# Side-chain swaps in a minibinder against nitrate reductase

Target, nitrate reductase: MLAGLLDRFRRPKPDPEDVARVRGWVVAALGLGEGDHVTISEIECADPACPGLETVVLVMRAGEKTRAVKIAGSLVTITQPMVAKSFTG

Starting minibinder: GVVFKDPEVEREIVDGEPITIIRVRVKRKDIINNQVEIVKEALKLTRKELGIDRSDKELINGITWRMRRDKNGNWYILADTPLGSVLIDLNPQ

Structure prediction before any mutation:
Amino acid sequence: MLAGLLDRFRRPKPDPEDVARVRGWVVAALGLGEGDHVTISEIECADPACPGLETVVLVMRAGEKTRAVKIAGSLVTITQPMVAKSFTG
Amino acid sequence: GVVFKDPEVEREIVDGEPITIIRVRVKRKDIINNQVEIVKEALKLTRKELGIDRSDKELINGITWRMRRDKNGNWYILADTPLGSVLIDLNPQ
Repeated sequence: MLAGLLDRFRRPKPDPEDVARVRGWVVAALGLGEGDHVTISEIECADPACPGLETVVLVMRAGEKTRAVKIAGSLVTITQPMVAKSFTG
Repeated sequence: GVVFKDPEVEREIVDGEPITIIRVRVKRKDIINNQVEIVKEALKLTRKELGIDRSDKELINGITWRMRRDKNGNWYILADTPLGSVLIDLNPQ
């Protein structure tokens, strides 16, 4: 049982530079400050017609409920225009 | 929305590294239909179990999340945090 669970921990982690890059674009797109936080998730798409991964961004602004935005594509495929478009406003 | 009911928490140290395993029961169709909400609930649960305050900017920014399905179709979320790894098993046996 524990050995099977440990295999899950050994799956490749997202590259920290890719995570930091996307986070930086989110910070810039929303003008986030010191009291605000961003976390990055990769989720496996459950739809057979949707190959692979999607990226979910959680934004925590001071005094606000956590905002969640889903961007089509794995973390490595996310570009600055994709982030800017996802957070228009 | 989706609420994690009666989470069972197990803490381990493996190869000198702290690992937290959290078991909740969520139906697969609810996972498929509510993946974003489940990620939001997973963040709340991880922060609670690791004692990560909303003001802990470096800790929160240091978390990366993966939501995956294993070869048996069992869903899980893996969080890599500066305080150790967390596995949230959504379909425990």

All structures and binding effects here are computed, not measured, and may be mistaken.

Mutant 1. Note on p.Ser85Tyr: predicted binding stays about where it starts. Binder position 85, on the fifth strand, rests against target Phe9 with either side chain. The added ring finds no new partner, and the swap is not kept.

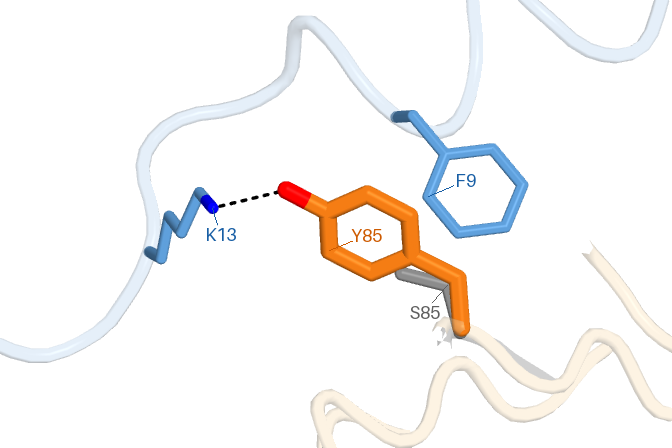
The p.Ser85Tyr swap, with the old side chain gray, the new one orange, and target Phe9 and Lys13 blue. These views use one predicted model apiece and draw its polar contacts as dashes; the text counts only contacts that most of the models share.

Mutant 2. Swapping in p.Trp75Phe is expected to leave an about equally good binder. On the binder's fourth strand, Trp75 lies against target Glu44 and Ala46, while phenylalanine reaches only Ala46. The smaller nonpolar ring seems sufficient, but it is not carried forward.

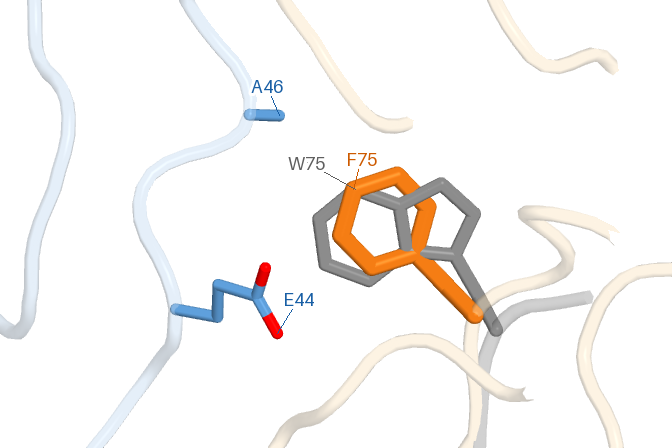
The p.Trp75Phe swap beside target Glu44 and Ala46.

Mutant 3. In the p.Ile21Phe/p.Arg69Met/p.Ser85Lys variant, modelled binding is about as strong as in the best design so far. On the binder's second strand, Phe21 adds target Leu2 and Leu6 to the existing Leu5 contact. Met69, on the third strand, gives up a salt bridge to target Glu44 but keeps the backbone hydrogen bond, and Lys85 still meets target Phe9. Gains and losses may cancel, and none of the swaps is kept.

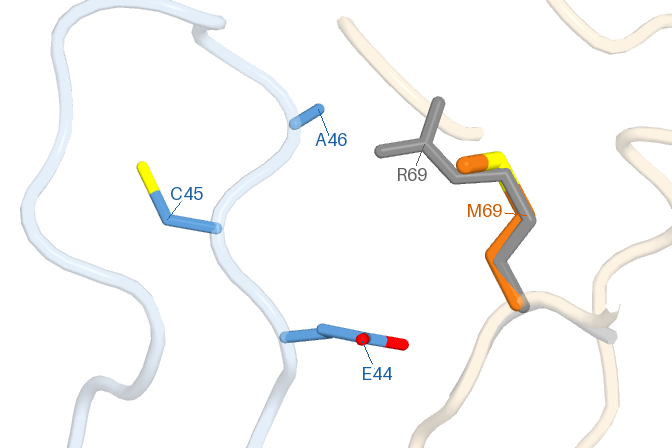
The p.Arg69Met swap beside target Glu44, Cys45 and Ala46.

Mutant 4. With p.Ile32Leu/p.Arg47Glu/p.Arg69Pro in place, the binder is predicted to bind much as before. Leu32, in its first helix, only grazes target Ala46, where isoleucine sits closer, and Glu47, in the second helix, loses a faint contact with target Met60. Pro69 still touches target Glu44 but forms neither the salt bridge nor the backbone hydrogen bond, suggesting that both are dispensable here. The starting design stays.

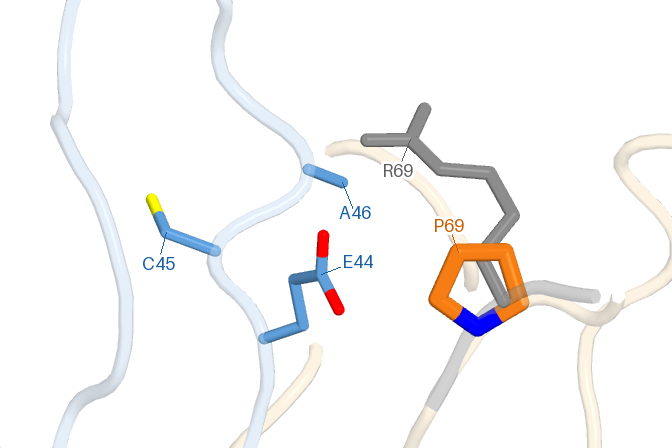
The p.Arg69Pro swap beside target Glu44, Cys45 and Ala46.

Mutant 5. The complex with the binder bearing p.Trp75Lys is predicted to be far looser than with the best design so far. Lysine loses the ring's hold on target Glu44 and Ala46, and binder Ile32 also parts from Ala46. Since phenylalanine is tolerated, this site probably needs a broad nonpolar face that a flexible, charged chain cannot supply. Trp75 stays.

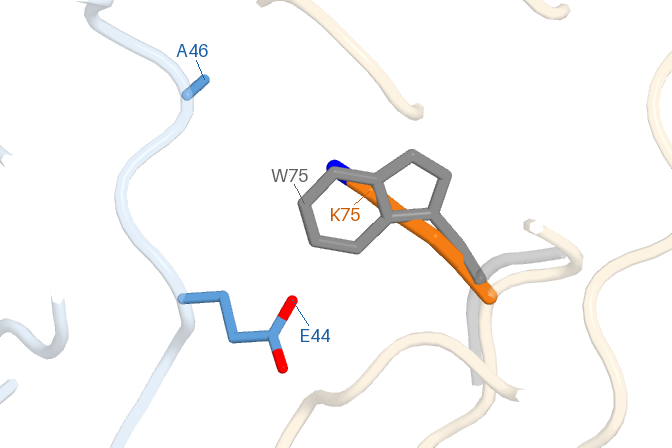
The p.Trp75Lys swap beside target Glu44 and Ala46.

Mutant 6. Note on p.Met67Ile: predicted binding goes down. This third-strand binder position keeps its backbone pairing with target Glu42 and Glu44 and its contact with Ile43. However, binder Gln35 and Lys40 lose hydrogen bonds to the target backbone. Isoleucine branches close to the main chain and may nudge the helix carrying those residues. The swap is dropped.

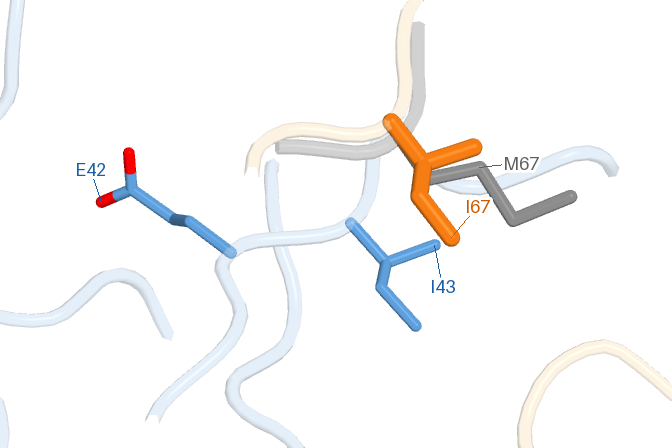
The p.Met67Ile swap beside target Glu42 and Ile43.

Mutant 7. Swapping in p.Thr64Asn leaves computed affinity about level. This residue on the binder's third strand shifts from target Val19 to Pro14, while its neighbor Trp65 loses a backbone hydrogen bond to target Ile40. The interface appears to tolerate the rearrangement, but Thr64 stays.

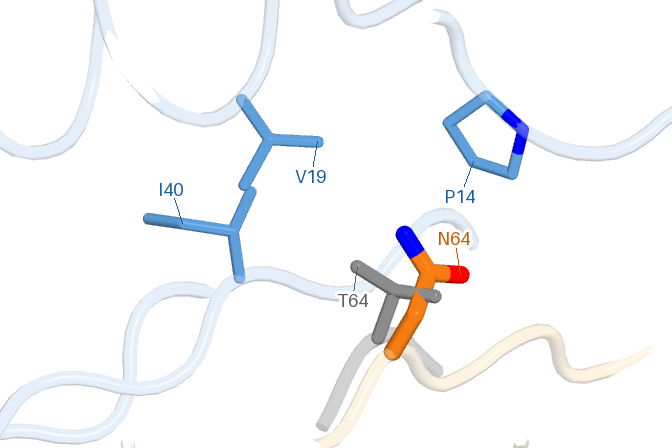
The p.Thr64Asn swap among target Pro14, Val19 and Ile40.

Mutant 8. In the p.Ser55Gln/p.Trp75His/p.Leu87Trp variant, predicted binding is much weaker than in the best design so far. Binder loop position 55 still only brushes target His37, and Trp87, on the fifth strand, meets target Leu5, Arg8 and Phe9 as leucine does. The smaller, more polar His75 lets go of target Glu44 and Ala46. That echoes mutant 5 and makes it a suspect, though its effect is not isolated. All three swaps are dropped.

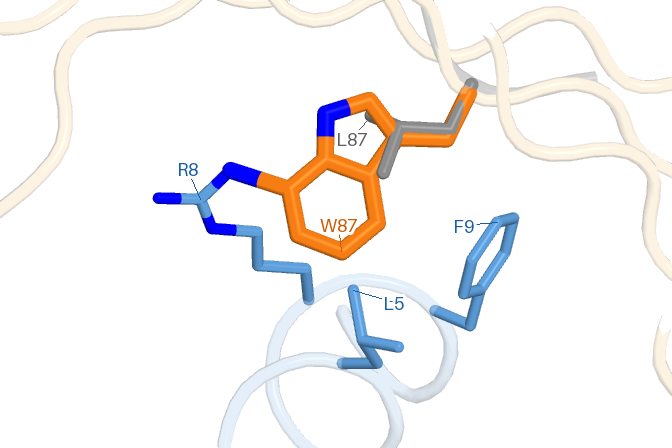
The p.Leu87Trp swap beside target Leu5, Arg8 and Phe9.

Mutant 9. Once it carries p.Arg23Val/p.Arg66Lys/p.Asp70Leu, the binder is expected to bind more loosely. On its third strand, Lys66 keeps arginine's hydrogen bond to the target Pro12 backbone but loses Arg11, Lys13 and Pro14. Leu70 trades a salt bridge with target Arg8 for contact with Leu5, which second-strand position 23 no longer grazes. A poorer polar grip on this target stretch may be responsible, and the set is dropped.

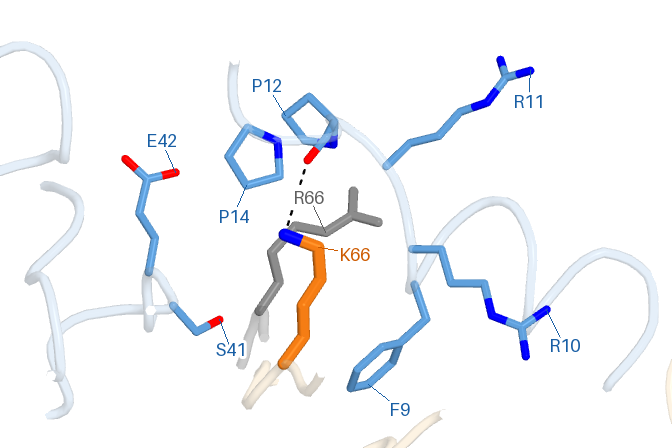
The p.Arg66Lys swap with target residues including Arg11, Pro12, Pro14 and Glu42.

Mutant 10. The modelled complex with the binder bearing p.Thr64Ile is likely no tighter or looser than with the best design so far. Isoleucine keeps target Val19 and adds Pro14 and Pro16, which suit a nonpolar side chain. The binder's second helix loses contacts with target Leu58 and Ala68, perhaps offsetting this. The swap is not kept.

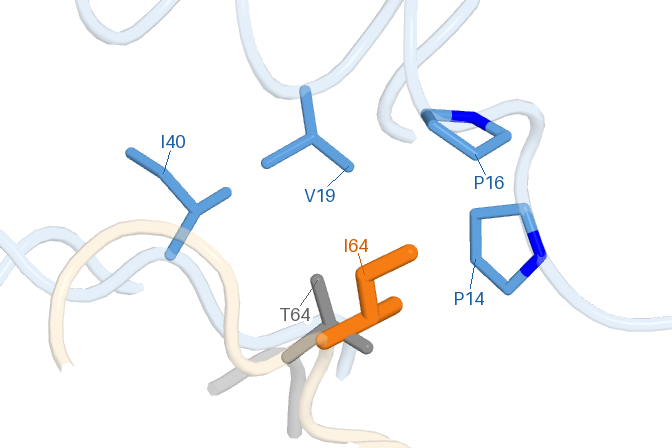
The p.Thr64Ile swap among target Pro14, Pro16, Val19 and Ile40.

Mutant 11. Note on p.Gln35Met/p.Ile63Val/p.Met67Ala: computed binding goes down. Met35, in the binder's second helix, still touches target Ile43 but lacks the amide that bonds to the Glu44 backbone. Binder Ala67 keeps the strand pairing, and loop position 63 remains marginal. The lost hydrogen bond or alanine's smaller surface could be the cause, and the set is dropped.

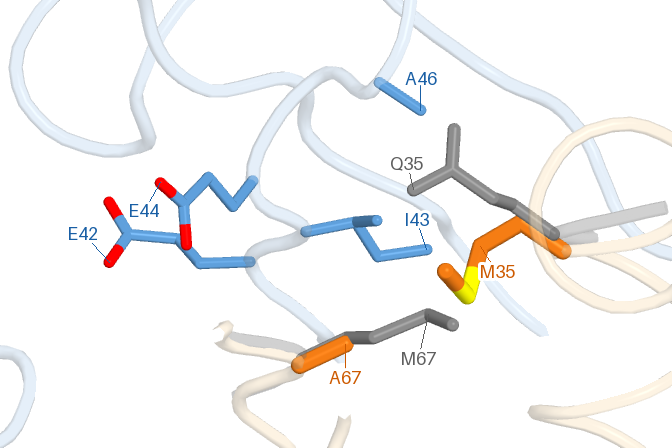
The p.Gln35Met/p.Met67Ala swaps beside target Glu42, Ile43, Glu44 and Ala46.

Mutant 12. Swapping in p.Glu12Lys/p.Ile32Glu/p.Ser85Asn is predicted to give a stronger binder. On the binder's first strand, Lys12 reaches target Leu2, whereas glutamate has no lasting partner. Binder Glu32 and Asn85 keep the existing contacts with target Ala46 and Phe9, respectively. These modest changes do not clearly explain the gain, and no single swap can be credited. All three are carried forward as the best design so far.

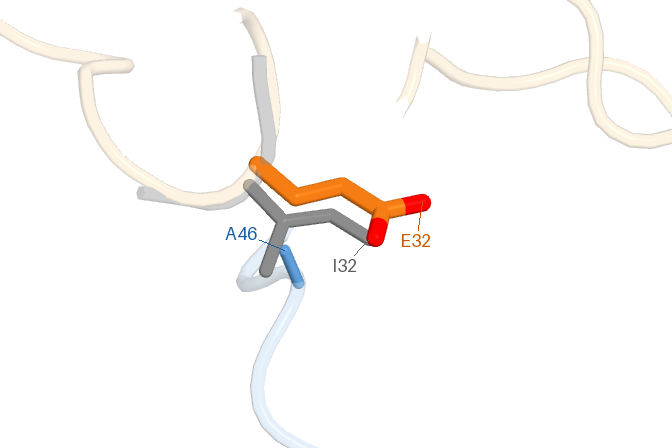
The p.Ile32Glu swap beside target Ala46.

Mutant 13. In the p.Arg23Phe/p.Glu32Asp/p.Arg69Met variant, modelled binding is weaker than in the best design so far. Binder Phe23 settles against target Leu5, but the shorter Asp32 scarcely reaches target Ala46, and Met69 forfeits the salt bridge to target Glu44. Similar losses are tolerated in mutants 3 and 4, so the cause is unclear. The set is dropped.

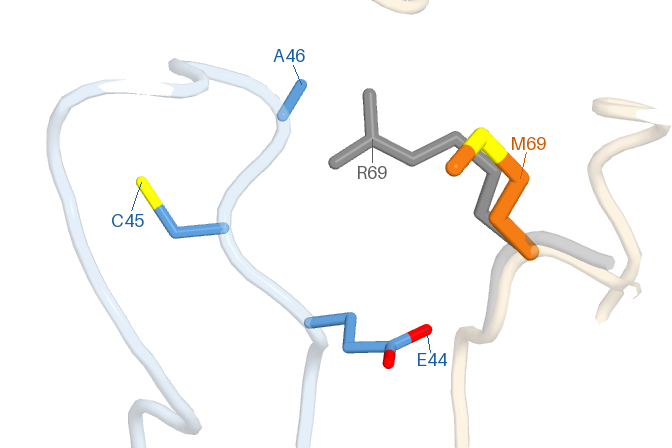
The p.Arg69Met swap with target Glu44, Cys45 and Ala46.

Mutant 14. With p.Ile19Val/p.Lys40Glu/p.Tyr76Asp in place, the binder is expected to bind about as before. Val19, on its second strand, keeps target Phe9, while Glu40, in the second helix, leaves target Thr66 for Ala68. On the fourth strand, Asp76 loses target Arg8 but turns a hydrogen bond with target Arg11 into a salt bridge. Binder Arg68 and Asp70 lose their own salt bridges, possibly cancelling that gain. None of the swaps is kept.

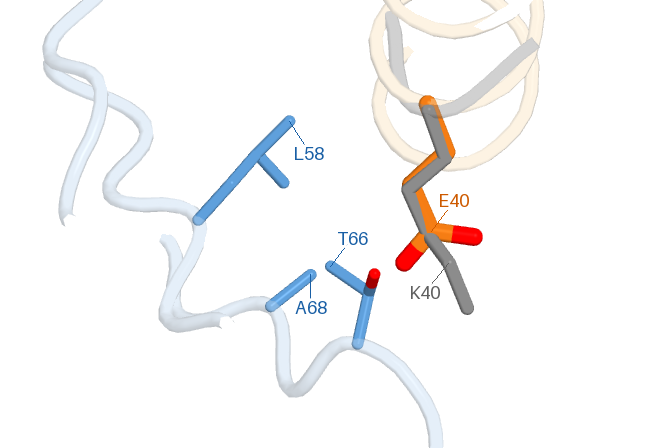
The p.Lys40Glu swap beside target Leu58, Thr66 and Ala68.

Mutant 15. The complex with the binder bearing p.Gln35Arg/p.Arg68Lys/p.Asp70Ala is predicted to be much looser than with the best design so far. Binder Arg35 still bonds to the target Glu44 backbone but loses Ile43 and the hydrogen bond to Ala46. On the third strand, Lys68 moves its salt bridge from target Glu42 to Glu44, and Ala70 has no charge to pair with target Arg8. Any of these could contribute, and all are dropped.

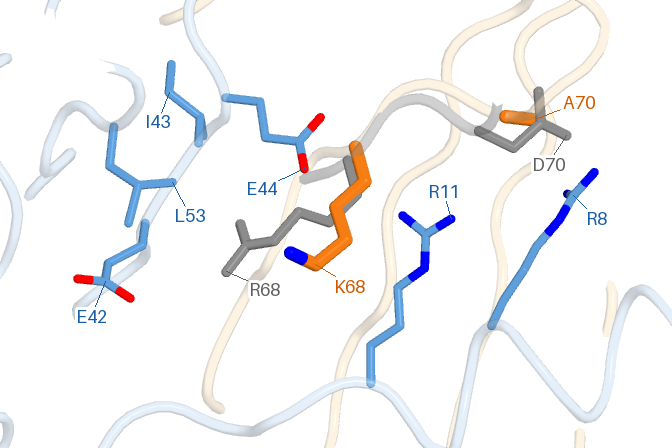
The p.Arg68Lys/p.Asp70Ala swaps with target residues including Arg8, Arg11, Glu42 and Glu44.

Mutant 16. Note on p.Gln35Tyr: predicted binding falls sharply. Tyrosine still lies against target Ile43 but loses glutamine's hydrogen bonds to the backbone of target Glu44 and Ala46. A slim amide probably fits this strand edge better than a bulky ring, and the setbacks involving methionine and arginine agree with a preference for glutamine. Binder Gln35 stays.

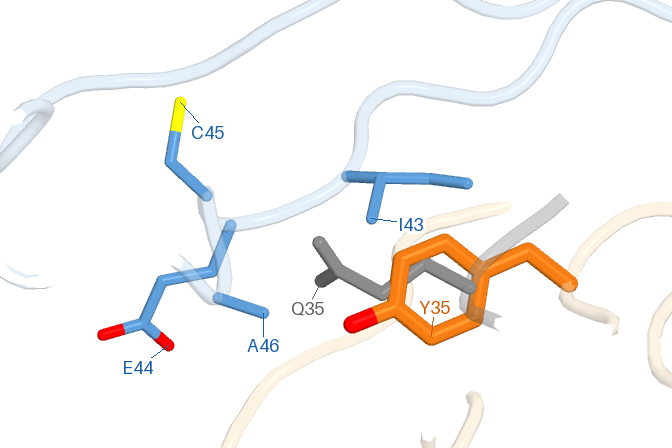
The p.Gln35Tyr swap beside target Ile43, Glu44, Cys45 and Ala46.

Mutant 17. Swapping in p.Leu43Asn is predicted to give a far stronger binder. In the binder's second helix, asparagine keeps leucine's contact with target Leu58 and adds a hydrogen bond to target Thr39. Giving that polar residue a partner plausibly explains the gain, even though binder Asn61 and Trp65 lose hydrogen bonds to the target backbone on either side of it. The swap is kept.

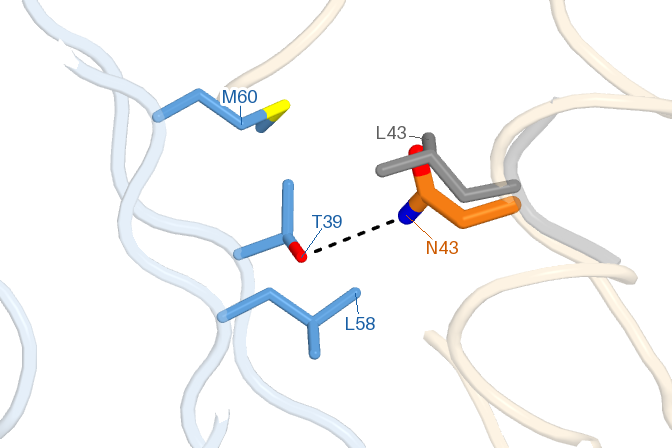
The p.Leu43Asn swap beside target Thr39, Leu58 and Met60.

The best design overall is mutant 17, which carries p.Glu12Lys/p.Ile32Glu/p.Leu43Asn/p.Ser85Asn. It is predicted to bind far better than the start, and its interface is modelled with confidence.

Final sequence: GVVFKDPEVERKIVDGEPITIIRVRVKRKDIENNQVEIVKEANKLTRKELGIDRSDKELINGITWRMRRDKNGNWYILADTPLGNVLIDLNPQ

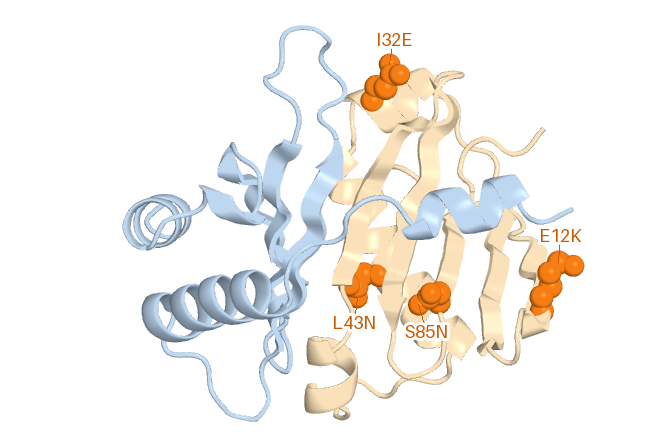
The whole final complex, with the target pale blue, the binder pale orange, and side chains that differ from the start as orange spheres.

Against this target, the predictions favor a binder whose third strand pairs with the backbone of target Glu42 and Glu44, with unbranched Met67 against target Ile43. They favor amides in the binder's second helix: Gln35 for the backbone of target Glu44 and Ala46, and Asn43 for target Thr39. Binder position 75 does best with a large nonpolar ring, tryptophan or phenylalanine, over target Ala46. Binder Lys12, Glu32 and Asn85 are favored as a set. Keeping the binder's charged Arg66, Arg68 and Asp70, which engage the target's Arg11 loop, Glu42 and Arg8, also looks prudent, though that evidence comes only from combined swaps.

The predictions argue against lysine and possibly histidine at binder position 75, isoleucine at 67, and replacing Gln35, especially with tyrosine. Extra nonpolar surface at binder positions 64 and 85 brings no clear predicted benefit.